Mutations in a minibinder against an AcrR family regulator

The target was an AcrR family transcriptional regulator from Actinomycetota.

Target sequence: MATPATGTAGNGSAPGRGGRLPRSARRKQLMAAAQEVFVAHGYHAAAMDEIADRAGVSKPVLYQHFPGKLELYLALLDKHTTELVDGLRAAMAVTTDNRERVHNAVVAYFDFVDGTNADVQGAFRLVFETDLRNDPQVRERLASVSRLCMQAVADTIAADTGLPRDQVEILSVAVTGTSEVAARWWLENKGVLAKADAIRLIEGLVWRGISNFPLVGGDDAR

Starting binder sequence: SEEEDQALFNEIESLSPEDKALFRATLREMLDDDDDDDDSALDMETLREIMDEFRRRLRARRR

Here is the predicted structure of the unmutated complex.
Amino acid sequence: MATPATGTAGNGSAPGRGGRLPRSARRKQLMAAAQEVFVAHGYHAAAMDEIADRAGVSKPVLYQHFPGKLELYLALLDKHTTELVDGLRAAMAVTTDNRERVHNAVVAYFDFVDGTNADVQGAFRLVFETDLRNDPQVRERLASVSRLCMQAVADTIAADTGLPRDQVEILSVAVTGTSEVAARWWLENKGVLAKADAIRLIEGLVWRGISNFPLVGGDDAR
Amino acid sequence: SEEEDQALFNEIESLSPEDKALFRATLREMLDDDDDDDDSALDMETLREIMDEFRRRLRARRR
């Protein structure tokens, strides 16, 4: 199965006739160029001129699709957070082994903050360091992705344990919160601990907690 | 001029989310784009015409 983020996030393969593209392919092209510019300069220093130049389009064409930098940022945020939610659900659904589900869920969070080749997380980091976290549209989207991730984990815990929903919900908050905070800490402290080691430690913490509850189809604590 | 062009882009960027949606709807209607897959080339002359119509529609919304 192809990795969900790298082939589609990096750059739409432009058709050999780059002057005319379907509207959806044009939007992907513009978003890829915007991400590169945001990574290179940060949100506030990024210029729509440079985005248009990087994408090989005129500014009117750029503004046809995105009326400003914020709309480009929001589109990138939506794309990446949708990939996180979908990836998280897929990762937990691919196996019946409860421990492997935990591993896969933790990896999904670390991949989200780290990105695929270096620069998804660079864009994520630079964009969020510019006080856009206080923008109402940004805050709404971050709250929504948090809620959707919690729902995905809660659905899995409920299916695995048979626990009442209210207990499942608080456990889901703990699992997703731990993973997100640890992944962000790891990103801010690259060089202190290798990604694989950080994942192993957080997976172990989460698994030991979850394995203390009754599991449908039971996984032995090892 | 480049200065006039930049002023237009600045005006577009300064719009509220609701007004940007109206601008996008106006742009779509005036470009006669019946198919979302059609990638239209837009120049500054056409964009100014769209902006003039958008401003007219925005004023018409007042009650």

All structures and binding effects described here were predicted by computation, not measured.

Design 1. F9L replaced Phe9 in the binder's first helix, which rested against target Lys59, Pro60 and Tyr63. The design was predicted to bind worse than the starting sequence, which remained the current lead. Leu9 still reached Lys59 and Tyr63 but not Pro60, suggesting that an aromatic ring covered this patch better than a smaller, branched side chain.

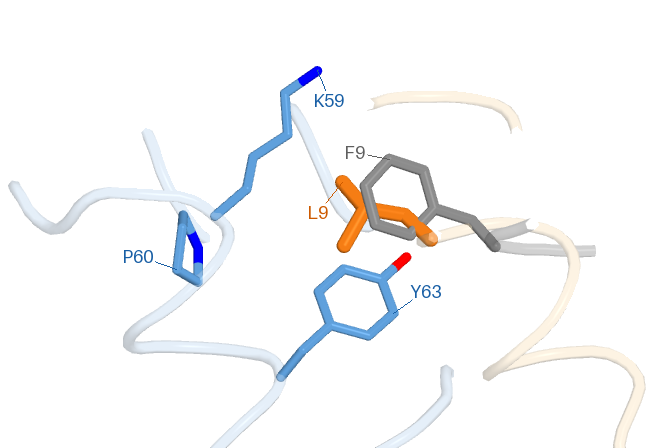
F9L with target Lys59, Pro60 and Tyr63; close-ups show the old side chain in gray, the new in orange and target residues in blue. The close-ups each come from a single predicted structure, whose polar contacts are dashed; the discussion ignores those that don't recur across predictions.

Design 2. D39S changed a binder loop aspartate that only grazed target Arg20, Leu21 and Arg26. Predicted binding was about the same, and the mutation was not kept. Ser39 lay at the edge of target Arg26 and Val61, so the charge probably contributed little in this pose.

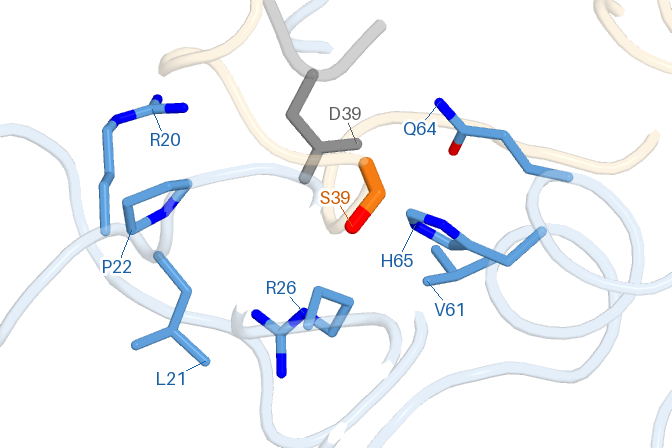
D39S with target Arg20, Leu21, Pro22, Arg26, Val61, Gln64 and His65.

Design 3. D37P and M44K altered the binder's strand, where Asp37 brushed target Leu21 and Arg23, and its third helix, where Met44 lay against target Pro60. By the model, this design was far less likely to bind, and it was dropped. It could not be placed reliably on the target. Proline may have distorted the strand, or lysine may have put charge into a nonpolar contact, but the effects were not separated.

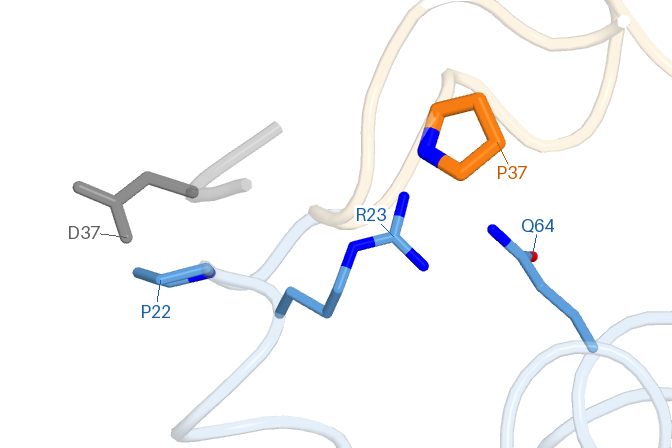
D37P, laid onto the earlier design's pose, with target Pro22, Arg23 and Gln64.

Design 4. L31A shortened Leu31 in the binder's second helix, which contacted target Gln64, and D39G removed the loop side chain near target Arg20, Leu21 and Arg26. The result was a large predicted loss, and neither was retained. Ala31 had no consistent target contact, while Gly39 only skimmed target Val61 and Gln64. Lost packing, a more flexible loop or both could have been responsible.

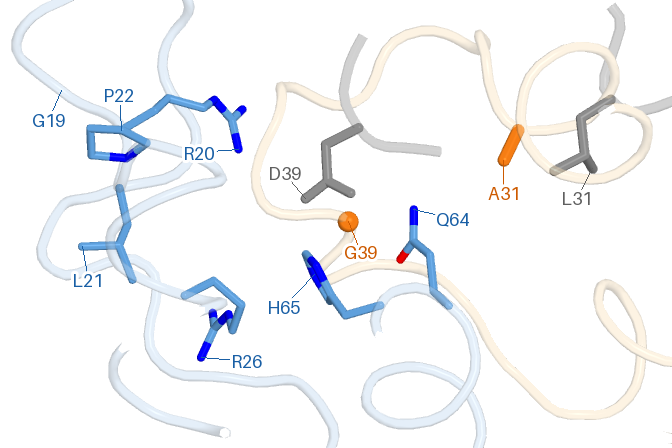
D39G and L31A with target Gly19, Arg20, Leu21, Pro22, Arg26, Gln64 and His65.

Design 5. K20M replaced a lysine in the binder's second helix that lay across target Pro67 and Glu71 and formed a salt bridge with the latter. The predicted effect was negative, so lysine stayed. Met20 preserved only the Pro67 contact. Methionine could apparently stand in for lysine's hydrocarbon stem, but not for its charged tip.

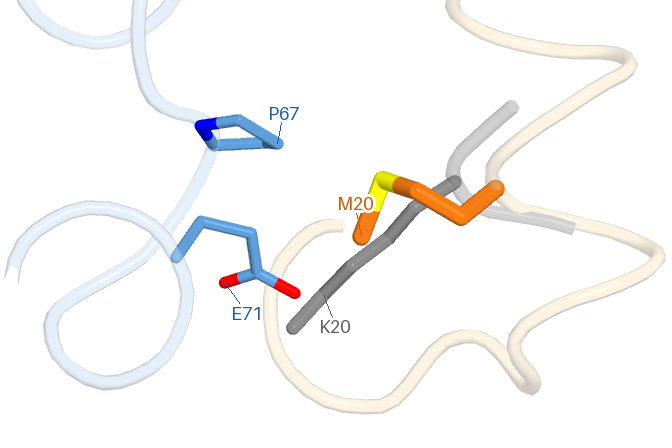
K20M with target Pro67 and Glu71.

Design 6. L27V trimmed Leu27, a residue of the binder's second helix that leaned on target Gln64. This design was expected to be a stronger binder and became the current lead. Val27 still contacted Gln64, while binder Asp38 gained packing against target Arg20 and binder Asp39 gained hydrogen bonds to target Gln64 and His65. Binder Phe9 lost touch with target Pro60. The smaller side chain may have let the acidic segment settle closer to the target.

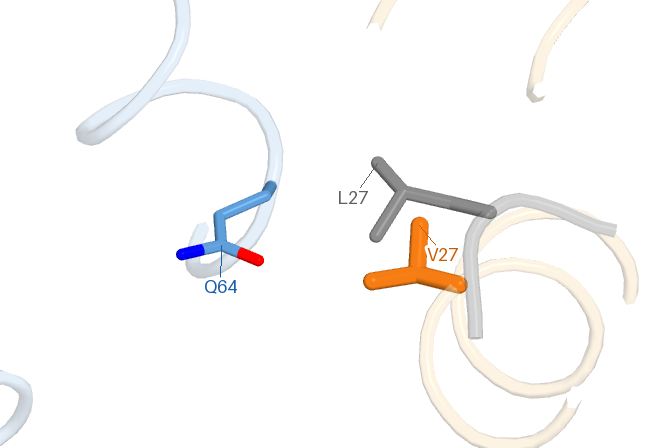
L27V with target Gln64.

Design 7. E13W and K20M were made together. Glu13, in the binder's first helix, had hydrogen-bonded to target Tyr63 and contacted both it and Gly68, while binder Lys20 had engaged target Pro67 and Glu71. The pair was predicted to bind far worse than the current lead and was discarded. No dependable binding arrangement emerged. K20M had been unfavorable alone, and exchanging a hydrogen-bonding glutamate for bulky tryptophan plausibly added to the cost.

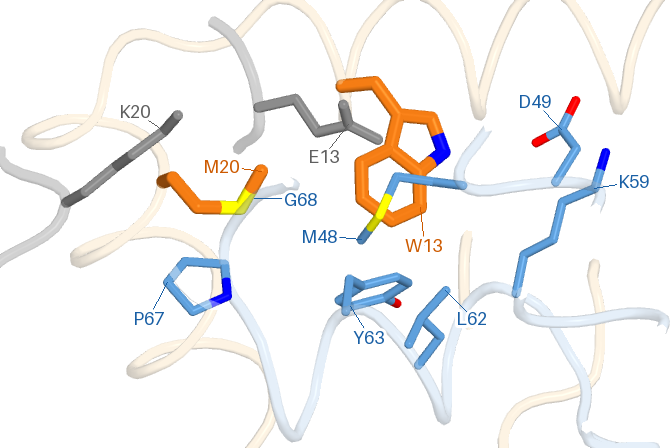
E13W and K20M with target Met48, Asp49, Lys59, Leu62, Tyr63, Pro67 and Gly68.

Design 8. F9H and L31M changed binder Phe9, which in the current lead touched target Lys59 and Tyr63, and binder Leu31, which now met target Arg23. The predicted effect was strongly negative, and both were set aside. The binder's placement was too uncertain to assign contacts. A more polar ring at position 9 may have packed poorly, consistent with the preference for phenylalanine in design 1, although L31M could also have contributed.

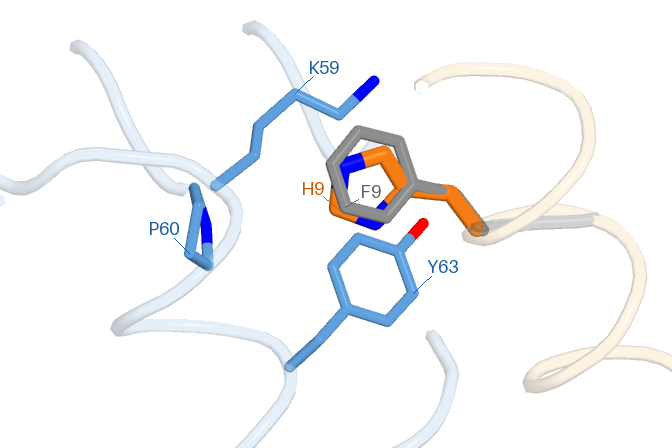
F9H, laid onto the earlier design's pose, with target Lys59, Pro60 and Tyr63.

Design 9. D35M replaced a binder loop aspartate that shared a backbone hydrogen bond with target Arg23 and also bonded to the backbone of target Ser24. Predicted binding hardly changed, and the current lead stood. Met35 only brushed Arg23, and binder Asp39 lost its hydrogen bonds to target Gln64 and His65. Binder Arg24, however, no longer sat close to the like-charged target Arg27, which may have offset those losses.

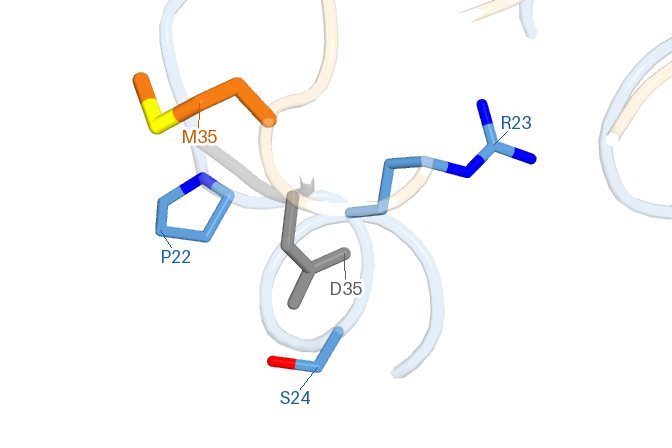
D35M with target Pro22, Arg23 and Ser24.

Design 10. R24M and D34T altered Arg24 in the binder's second helix, which touched target Pro67 and lay near target Arg27, and Asp34 in the following loop, which grazed target Arg23. The pair gave a predicted gain and joined L27V in the current lead. Met24 packed against target Gln64, His65 and Pro67, whereas Thr34 stayed peripheral. Binder Asp36 gained a salt bridge to target Arg20, and binder Asp37 a backbone hydrogen bond to target Leu21, although binder Asp39 lost its bonds to target Arg26, Gln64 and His65. Trading charge repulsion for nonpolar packing was a plausible explanation, but neither mutation was tested alone.

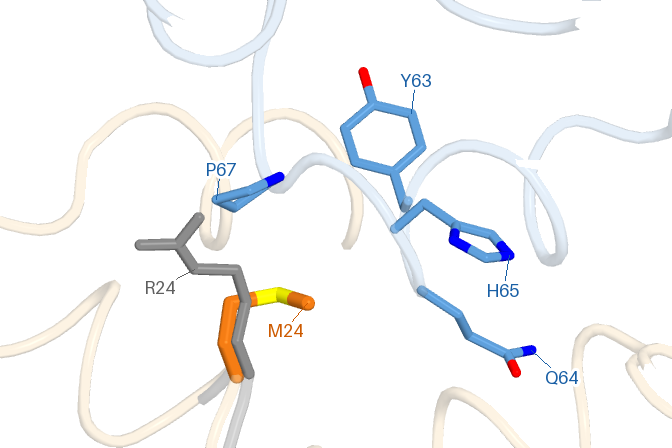
R24M with target Tyr63, Gln64, His65 and Pro67.

Design 11. D37G removed the side chain of binder Asp37. Besides its backbone bond to target Leu21, this strand residue now formed salt bridges with target Arg23 and Arg26 and a hydrogen bond with target His65. By the model, the design was about as likely to bind as the current lead, which was retained. Gly37 only skimmed target Arg20. A new salt bridge from binder Asp39 to target Arg26 may have compensated, but the contacts did not fully explain the tolerance.

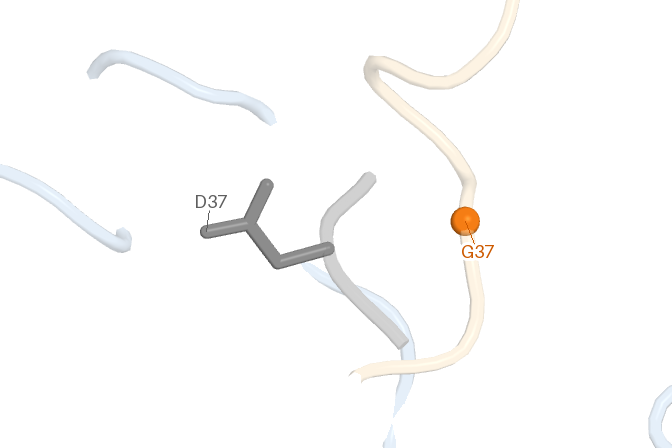
D37G, with the old binder laid onto the new pose and no target residue close enough to be drawn.

Design 12. F23Y added a hydroxyl to Phe23 in the binder's second helix, which lightly touched target Tyr63 and Pro67. R57Q changed a third-helix residue with no persistent target contact. The predicted effect was neutral, and neither was carried forward. Tyr23 hydrogen-bonded to the Tyr63 backbone and rested on Pro67, while Gln57 remained unengaged. The new bond may only have repaid the cost of taking the hydroxyl out of water.

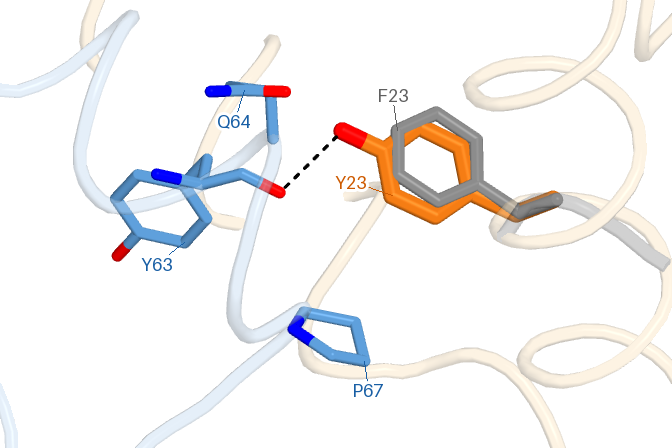
F23Y with target Tyr63, Gln64 and Pro67.

Design 13. D37H and L42N replaced binder Asp37, with its bonds to target Leu21, Arg23, Arg26 and His65, and binder Leu42, a loop residue lying against target Val61 and Gln64. There was no clear predicted gain or loss, so the current lead stayed. The pose shifted, leaving His37 loosely beside target Gly19, Arg26 and Val61, and Asn42 without a stable partner. New hydrogen bonds from binder Asp33 to target Arg23 and from binder Asp43 to target Ser58 suggested compensation by neighboring residues.

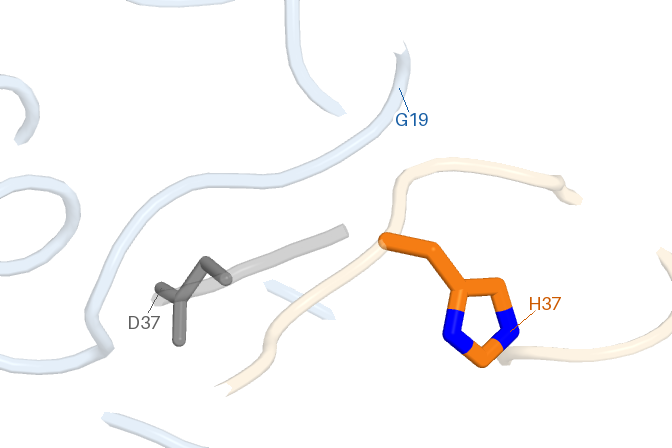
D37H with target Gly19, the old binder laid onto the new pose.

Design 14. S40V and R63Q changed a binder loop serine and the binder's terminal arginine, neither in regular contact with the target. The design was expected to bind about equally well and was not adopted. Both new residues also stayed off the interface, which probably explained the result, although binder Leu42 lost its contact with target Val61.

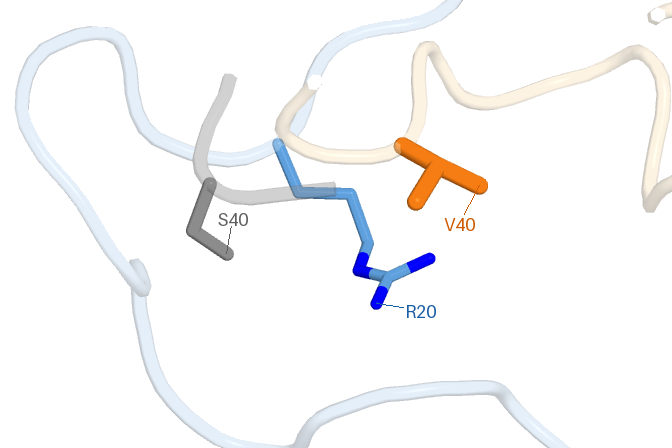
S40V with target Arg20, the old binder laid onto the new pose.

Design 15. F23Y was made alone, again replacing the binder ring at the fringe of target Tyr63 and Pro67. Predicted binding was essentially unchanged, and phenylalanine was kept. Tyr23 made the same contacts as in design 12. Binder Asp36 switched its salt bridge from target Arg20 to Arg23, and binder Asp35 lost its backbone bond to Arg23, so gains and losses may have balanced.

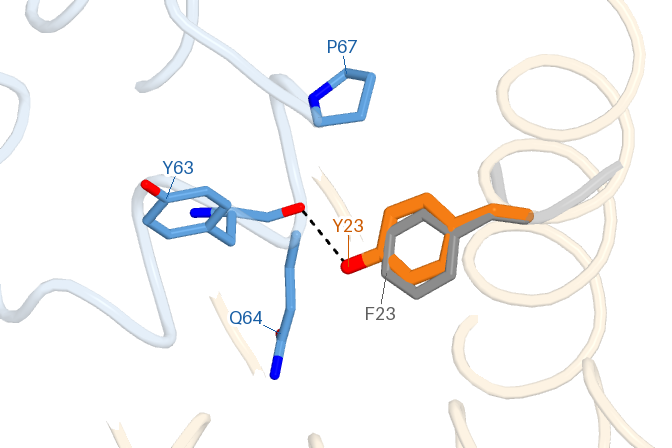
F23Y with target Tyr63, Gln64 and Pro67.

Design 10, carrying R24M, L27V and D34T, was the best overall. It was predicted to bind better than the starting sequence, and its interface was modelled with confidence.

Final binder sequence: SEEEDQALFNEIESLSPEDKALFMATVREMLDDTDDDDDSALDMETLREIMDEFRRRLRARRR

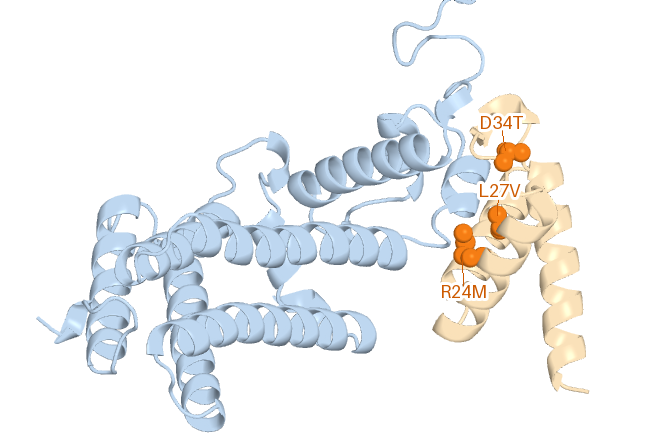
The final complex, with the target in pale blue, the binder in pale orange and side chains that differ from the start as orange spheres.

Overall, the predictions favored a binder whose helices covered the target from Lys59 to Glu71. This called for a nonpolar aromatic ring at binder position 9 against target Lys59 and Tyr63, a positive side chain at 20 for target Glu71, and the compact valine at 27 beside target Gln64. Uncharged methionine at binder position 24, introduced with D34T, appeared to suit target Gln64, His65 and Pro67. The best design also kept binder Glu13 bonded to target Tyr63, and binder Met44 and Leu47 against target Pro60.

The binder's acidic stretch from Asp35 to Asp39 complemented target Arg20, Arg23 and Arg26, but tolerated several substitutions, apparently by rearranging. Adding a hydrogen bond at binder position 23 brought no predicted benefit. The predictions argued against leucine at binder position 9 and against removing the charge at 20, and most strongly against the pairs D37P with M44K, L31A with D39G, E13W with K20M, and F9H with L31M.